The surface this antibody Fv covers combines strand, loop and helix, with hydrophobic side chains set among charged ones. It belongs to a DUF1922 domain-containing protein from a Candidatus Bathyarchaeota archaeon. All structures and binding effects described here are computed and would need confirming by experiment.

Target sequence: MGFLILVCGKCGRPSLAREENRSRRCPYCGSLVKITRLNVVASAEDAETARELLKNIKLRRGRIRETRDPSEYY

Starting design: VH: EVQLVESGGGLVKPGGSLRLSCAASGYTSGPFEYHWVRQAPGKGLEWIGYITDNGLLTHYNEKFKTRFTISVDKAKNSAYLQMNSLRAEDTAVYYCTRTEGKRLGLPYWGQGTLVTVSS VL: DIQMTQSPSSLSASVGDRVTITCRASEDIEKQLAWYQQKPGKVPKLLIYDASTLQTGVPSRFSGTGSGTDYTLTISSLQPEDVATYFCQQYLSLSDTFGQGTKLEIK

Structure prediction before any mutation:
Amino acid sequence: MGFLILVCGKCGRPSLAREENRSRRCPYCGSLVKITRLNVVASAEDAETARELLKNIKLRRGRIRETRDPSEYY
Amino acid sequence: EVQLVESGGGLVKPGGSLRLSCAASGYTSGPFEYHWVRQAPGKGLEWIGYITDNGLLTHYNEKFKTRFTISVDKAKNSAYLQMNSLRAEDTAVYYCTRTEGKRLGLPYWGQGTLVTVSS
Amino acid sequence: DIQMTQSPSSLSASVGDRVTITCRASEDIEKQLAWYQQKPGKVPKLLIYDASTLQTGVPSRFSGTGSGTDYTLTISSLQPEDVATYFCQQYLSLSDTFGQGTKLEIK
Repeated sequence: MGFLILVCGKCGRPSLAREENRSRRCPYCGSLVKITRLNVVASAEDAETARELLKNIKLRRGRIRETRDPSEYY
Repeated sequence: EVQLVESGGGLVKPGGSLRLSCAASGYTSGPFEYHWVRQAPGKGLEWIGYITDNGLLTHYNEKFKTRFTISVDKAKNSAYLQMNSLRAEDTAVYYCTRTEGKRLGLPYWGQGTLVTVSS
Repeated sequence: DIQMTQSPSSLSASVGDRVTITCRASEDIEKQLAWYQQKPGKVPKLLIYDASTLQTGVPSRFSGTGSGTDYTLTISSLQPEDVATYFCQQYLSLSDTFGQGTKLEIK
């Protein structure tokens, strides 16, 4: 797919990444985030769909801020 | 206790399409993933891709990405594999498999459904 | 993608032998590895997940160990019913990868 929604392991904030990346800097805290099964919560083929997913994940995440468990972001 | 039953396999000509179904039964809670794995006759296991039970995350083996699509119907406890532009080398037993909750690794396997692609 | 290489491709051993099968990943997989057994004519069965955790119902003669890129499945005392092909699988990356398999036979 084209885009992924990652949750940063250090600060817990979700952000977009491109599917072909293996790692990236968190845009909020600067930590290096490896792209693994443990920190990816959604995927999309295009940027607009990805931004919509990120928006919805941010809304749910505002209610479950203390956890890094991917199951709690569904 | 969880049981998976694949269906939809059969004989299809090269260039054709086929849709496999995976019906899940048994109690299940929490998030999980459906995976599709195939095994050509006399060969090893080849991972095709997965989908989360909520449908939000899919990922494919790059080899199949343009021809195969995985989907889920949560209301029916079912997953699907749509296969297009089939080739002779796609002849295999296709397994539906599933995770147990948050744990990765695949404890649940269906019996498999045979797909034969031949003129 | 992360490649998984199993060794040996096949082996023969006697009942009672200690058997080891190895799996090497092309990069660190952080113990995100499972082992499967496929008996002739049967579907695969999960033996071990997370490198060393025994799946419920699996005999205690099976064990797993390893870290980083190198992982081992051990059968402490081989039994006749252990004739099978064994596969490893990594799930650190988004794309899972199976090893090519190790066929185990009884002498």

Numbering is sequential along each chain. Binder residues are marked VH or VL, and all others belong to the target. At the outset, VH CDR-H2 lies against Val40 to Ser43, both binder chains surround Arg37, and VH Pro31, Thr52 and Asn54 rest on Tyr74. Each mutant is compared with its parent, the best design so far.

## Mutant 1: VH 102

With VH p.Lys102Arg, the binder is predicted to bind the target as before. This CDR-H3 lysine only grazes Asp69 and Ser71, whereas arginine forms a salt bridge with Asp69. The bridge brings no evident gain, perhaps because water competes for both charges, and the parent is kept.

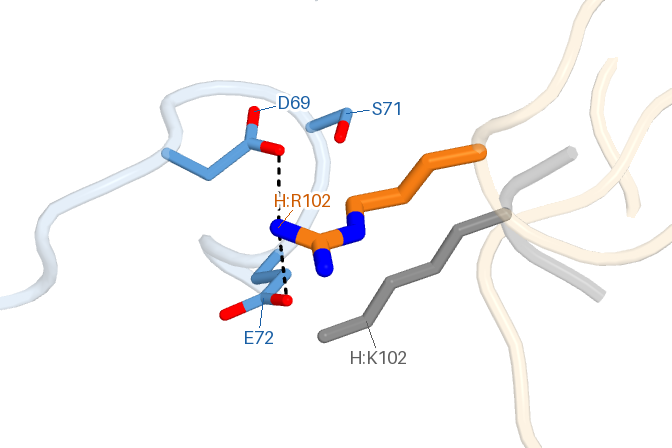
VH p.Lys102Arg near Asp69, Ser71 and Glu72, with the old side chain gray, the new one orange and target residues blue. The close-ups each come from a single predicted structure, whose polar contacts are dashed; the discussion ignores those that don't recur across predictions.

## Mutant 2: VH 52 and 102, VL 93

Following VH p.Thr52Val/p.Lys102His and VL p.Ser93Gln, the target is expected to be bound less well. In the parent, VH Thr52 packs against Tyr74, VH Lys102 brushes Asp69 and Ser71, and VL Ser93 brushes Arg37. The mutant cannot be placed reliably on the target, so its contacts are unknown. No single mutation can be blamed, and all are discarded.

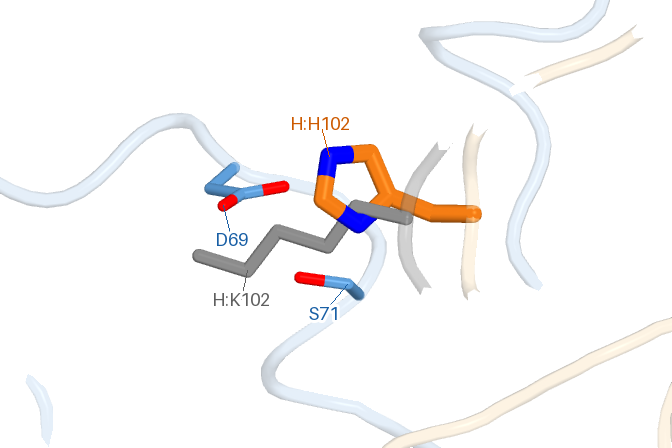
VH p.Lys102His with Asp69 and Ser71.

## Mutant 3: VH 31

In silico, VH p.Pro31Gly should leave affinity about the same. The CDR-H1 proline lies against Tyr74, while glycine, lacking a side chain, makes no lasting contact. This packing appears dispensable, and the parent stays.

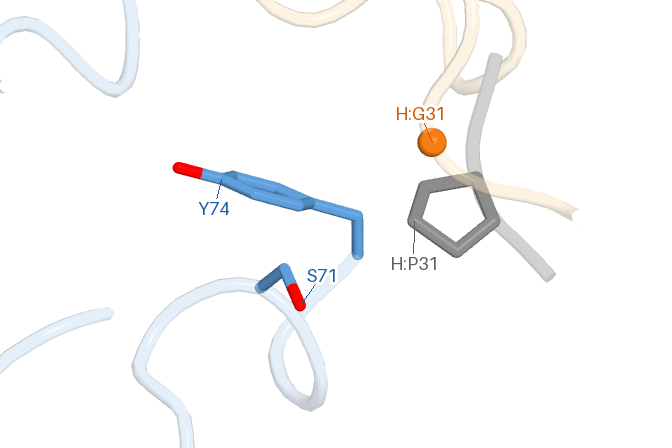
VH p.Pro31Gly with Ser71 and Tyr74.

## Mutant 4: VH 34

The affinity predicted for VH p.Tyr34Phe shows no real departure from the parent. Neither ring holds a contact with the target at this CDR-H1 position, so removing the hydroxyl presumably costs the interface little. The mutation is not retained.

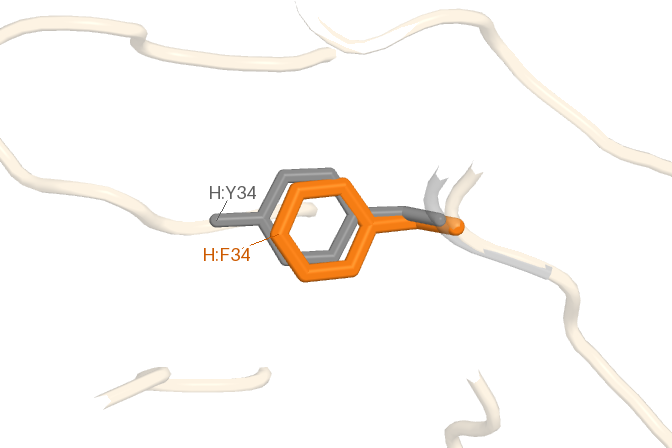
VH p.Tyr34Phe, with no target residue close enough to draw.

## Mutant 5: VH 54, VL 91 and 93

For VH p.Asn54Val and VL p.Tyr91Leu/p.Ser93Arg, modelled binding worsens. VH Asn54 originally packs on Tyr74, and VL Tyr91 and Ser93 lie at the fringe of Arg37. An added arginine might be repelled by Arg37, but the mutations come together and yield no trustworthy pose, leaving the cause unresolved. The parent stands.

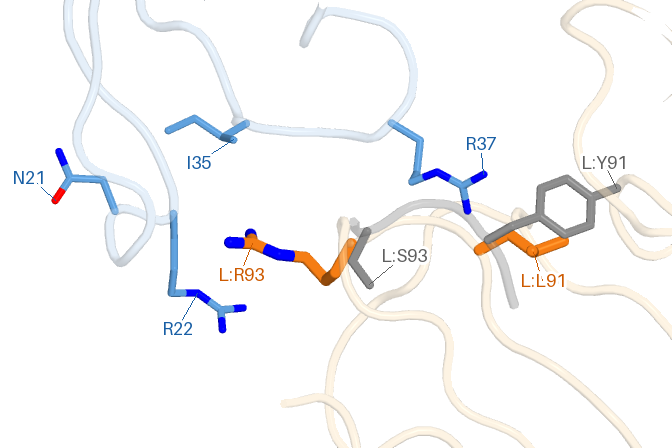
VL p.Tyr91Leu/p.Ser93Arg with Asn21, Arg22, Ile35 and Arg37.

## Mutant 6: VL 94

Carrying VL p.Leu94Val, the binder is expected to attach less firmly. The CDR-L3 leucine nestles among Leu4, Arg37 and Val40. Valine is also hydrophobic, but is shorter and branches nearer the backbone, so it may fail to fill this site. No dependable pose is available to check that inference, and leucine is kept.

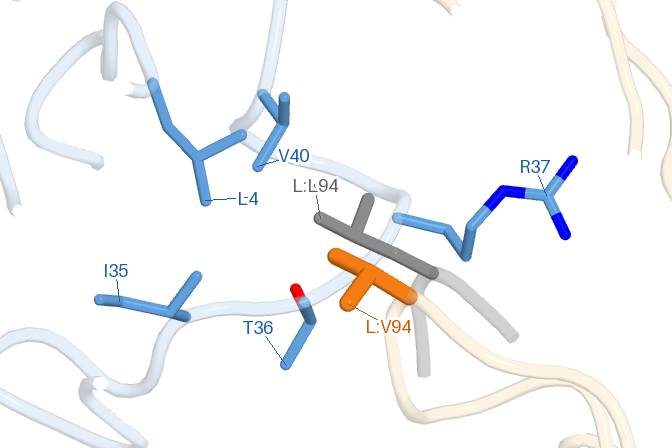
VL p.Leu94Val with Leu4, Ile35, Thr36, Arg37 and Val40.

## Mutant 7: VH 56

With VH p.Leu56Met, predicted binding is essentially as before. The CDR-H2 leucine forms a main-chain hydrogen bond with the backbone of Ser43. Methionine preserves it and also reaches Ile57 and Tyr74. The extra hydrophobic contact seems to add little, and the parent is unchanged.

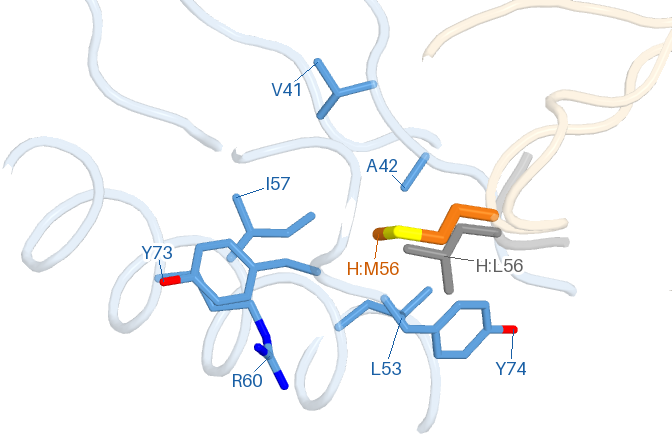
VH p.Leu56Met with nearby residues including Leu53, Ile57, Arg60 and Tyr74.

## Mutant 8: VH 56

Following VH p.Leu56Glu, the target is predicted to be bound far better. Glutamate keeps the backbone bond to Ser43, packs against Leu53 and forms a salt bridge with Arg60, although VH His59 loses its hydrogen bond to Glu19. Since methionine's added packing makes no clear difference, pairing with the charge of this helical arginine is the likely source of the gain. This mutant becomes the parent.

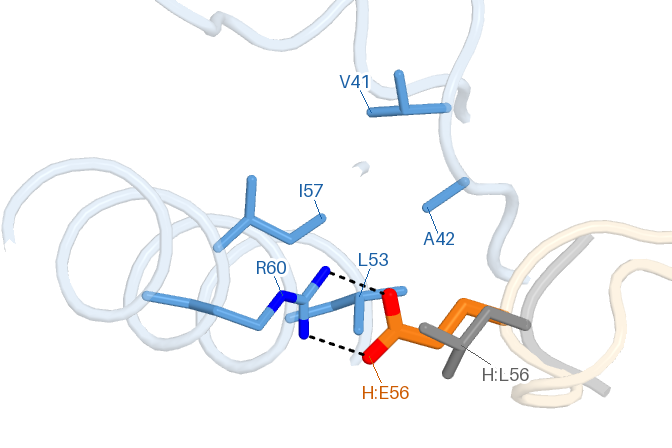
VH p.Leu56Glu with Val41, Ala42, Leu53, Ile57 and Arg60.

## Mutant 9: VH 102

In silico, VH p.Lys102Arg should scarcely alter the affinity of the new parent. Here lysine just touches Tyr74, and arginine finds no stable partner. The earlier bridge to Asp69 does not recur, which suggests a loosely held side chain. The mutation is set aside.

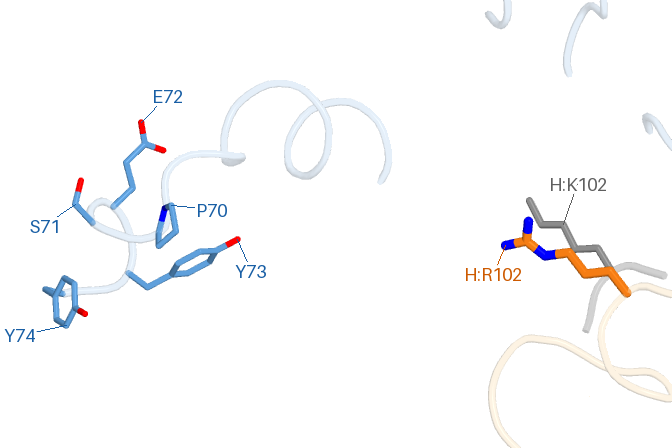
VH p.Lys102Arg with the stretch from Pro70 to Tyr74.

## Mutant 10: VH 31

The affinity estimate for VH p.Pro31Thr is much the same as the parent's. Like glycine, threonine gives up the proline's packing on Tyr74, and its hydroxyl secures no replacement contact. Proline remains.

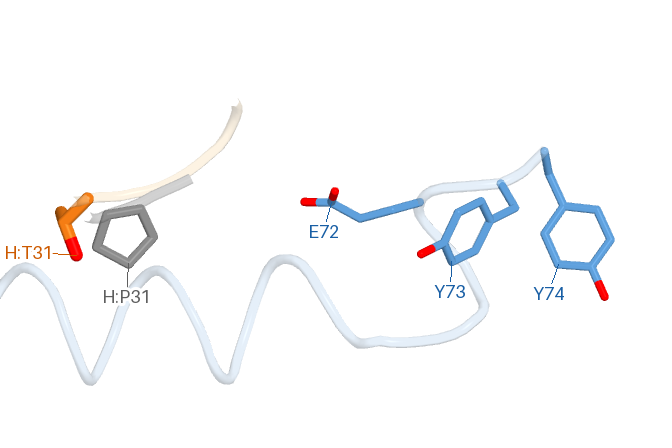
VH p.Pro31Thr with Glu72, Tyr73 and Tyr74.

## Mutant 11: VH 53

For VH p.Asp53Leu, computed binding holds. Neither aspartate nor leucine engages the target consistently from this CDR-H2 position, which may explain why exchanging a charge for a hydrophobic group matters so little. The parent is retained.

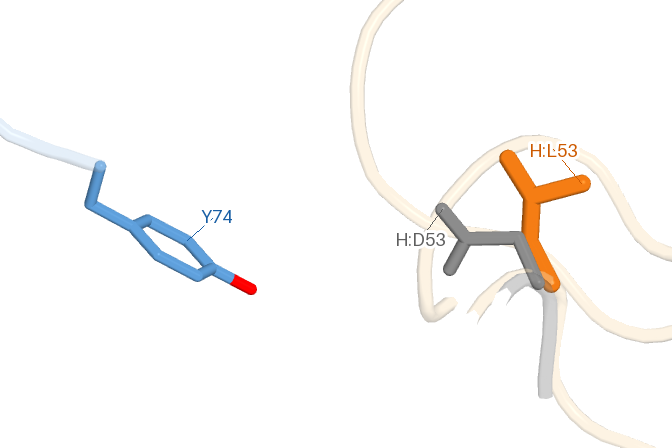
VH p.Asp53Leu with Tyr74.

## Mutant 12: VH 50

Carrying VH p.Tyr50Leu, the binder is predicted to attach more firmly. In the parent, this CDR-H2 tyrosine both packs on Arg37 and hydrogen-bonds to it. Leucine keeps only the packing, while VH Leu104 gains contact with Leu38. The smaller side chain may let the neighbouring surfaces settle together, outweighing the lost bond. The mutation is carried forward alongside VH Glu56.

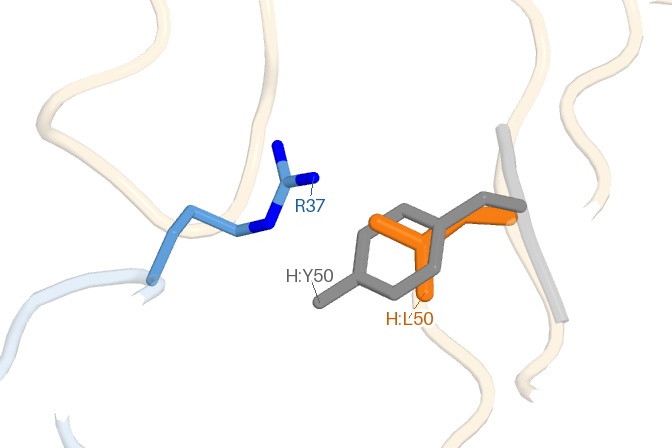
VH p.Tyr50Leu with Arg37.

## Mutant 13: VH 104

With VH p.Leu104Phe, the binder is expected to bind about as readily as before. The CDR-H3 leucine lies against Arg37 and Leu38, whereas phenylalanine keeps only Leu38. The larger ring apparently offers no net advantage, and the parent is kept.

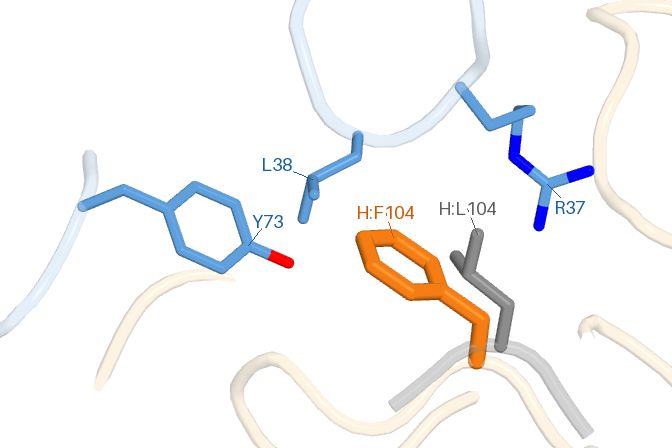
VH p.Leu104Phe with Arg37, Leu38 and Tyr73.

## Mutant 14: VH 31

Following VH p.Pro31Glu, the target should, by prediction, be bound about as well as by the parent. Packing on Tyr74 is again lost, and the carboxylate finds no steady partner. Unlike at VH 56, an added acid brings no salt bridge, and it is not adopted.

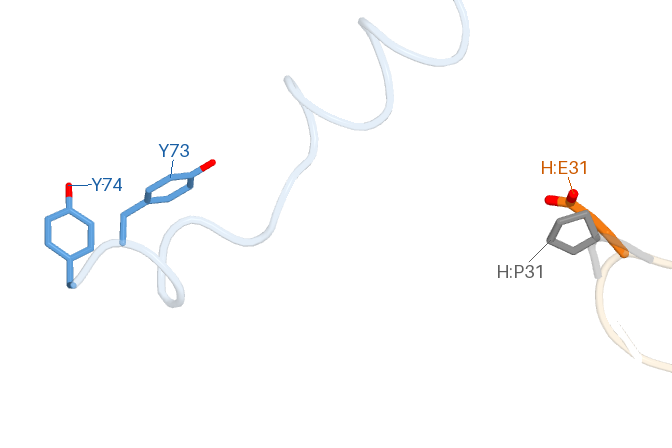
VH p.Pro31Glu with Tyr73 and Tyr74.

## Mutant 15: VH 102 and 104, VL 96

In silico, VH p.Lys102Arg/p.Leu104Phe with VL p.Asp96Gln should raise affinity. VH 102 shifts from grazing Pro70 and Tyr73 to grazing Leu38, Val41 and Tyr74. VH 104 trades packing on Arg37 and Leu38 for a slight touch on Arg37. In CDR-L3, VL 96 gives up its salt bridge with Arg37 for marginal contact, and VH Leu50 no longer packs on that arginine.

These mostly diminished contacts do not explain the improvement. Each VH mutation is roughly neutral alone, but the VL mutation is never tested separately, so the credit belongs to the combination. All three are retained.

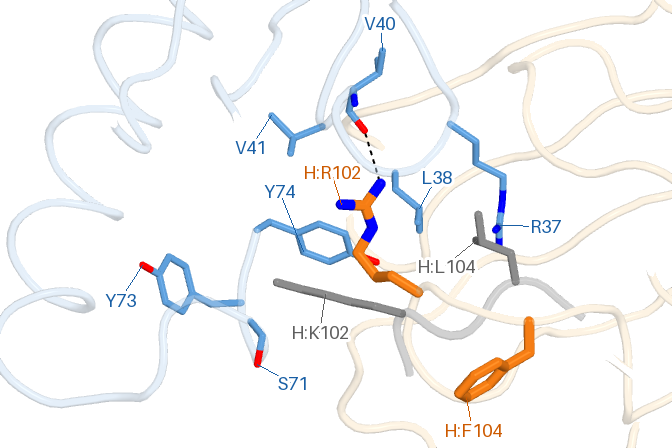
VH p.Lys102Arg/p.Leu104Phe with nearby residues including Arg37, Leu38, Val41 and Tyr74.

## The resulting design

Mutant 15 is the best design overall, combining VH p.Tyr50Leu/p.Leu56Glu/p.Lys102Arg/p.Leu104Phe with VL p.Asp96Gln. It is predicted to bind far better than the starting design, and its interface is modelled with confidence.

Final design: VH: EVQLVESGGGLVKPGGSLRLSCAASGYTSGPFEYHWVRQAPGKGLEWIGLITDNGELTHYNEKFKTRFTISVDKAKNSAYLQMNSLRAEDTAVYYCTRTEGRRFGLPYWGQGTLVTVSS VL: DIQMTQSPSSLSASVGDRVTITCRASEDIEKQLAWYQQKPGKVPKLLIYDASTLQTGVPSRFSGTGSGTDYTLTISSLQPEDVATYFCQQYLSLSQTFGQGTKLEIK

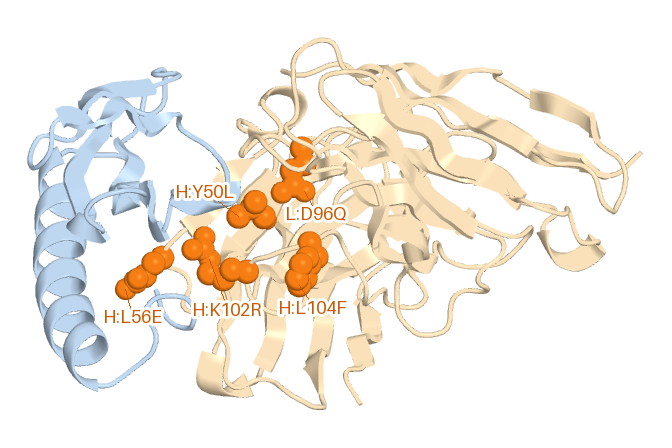
The final complex, with the target pale blue, the binder pale orange and side chains that differ from the start as orange spheres.

## What the target asks of a binder

The predictions favor an acidic side chain at VH 56, where glutamate reaches Arg60 and lies against Leu53. Beside it, VH Leu57 covers Val40 to Ser43, and the backbones of VH 56 and Thr58 hydrogen-bond to Ser43. Around Arg37, they favor leucine over tyrosine at VH 50, and leucine over valine at VL 94, which also contacts Leu4 and Val40.

In the final model, VH Glu33 supplies the salt bridge to Arg37, while VL Leu92 bonds to that arginine's backbone and packs on Thr36. Further charge pairs join VH Lys65 to Glu19, VL Glu27 to Arg22 and VL Glu30 to Lys34, though none of these binder residues is varied. VH Pro31, Asp53 and Asn54 meet Tyr74, but positions 31 and 53 tolerate the replacements tried on earlier parents.

The models argue against shortening VL Leu94, and against the two rejected combinations that alter VL Ser93 together with a Tyr74 contact at VH 52 or 54. They also caution against valuing contacts for their own sake: a new salt bridge at VH 102 brings no evident benefit, while the favored design does without the one from VL 96.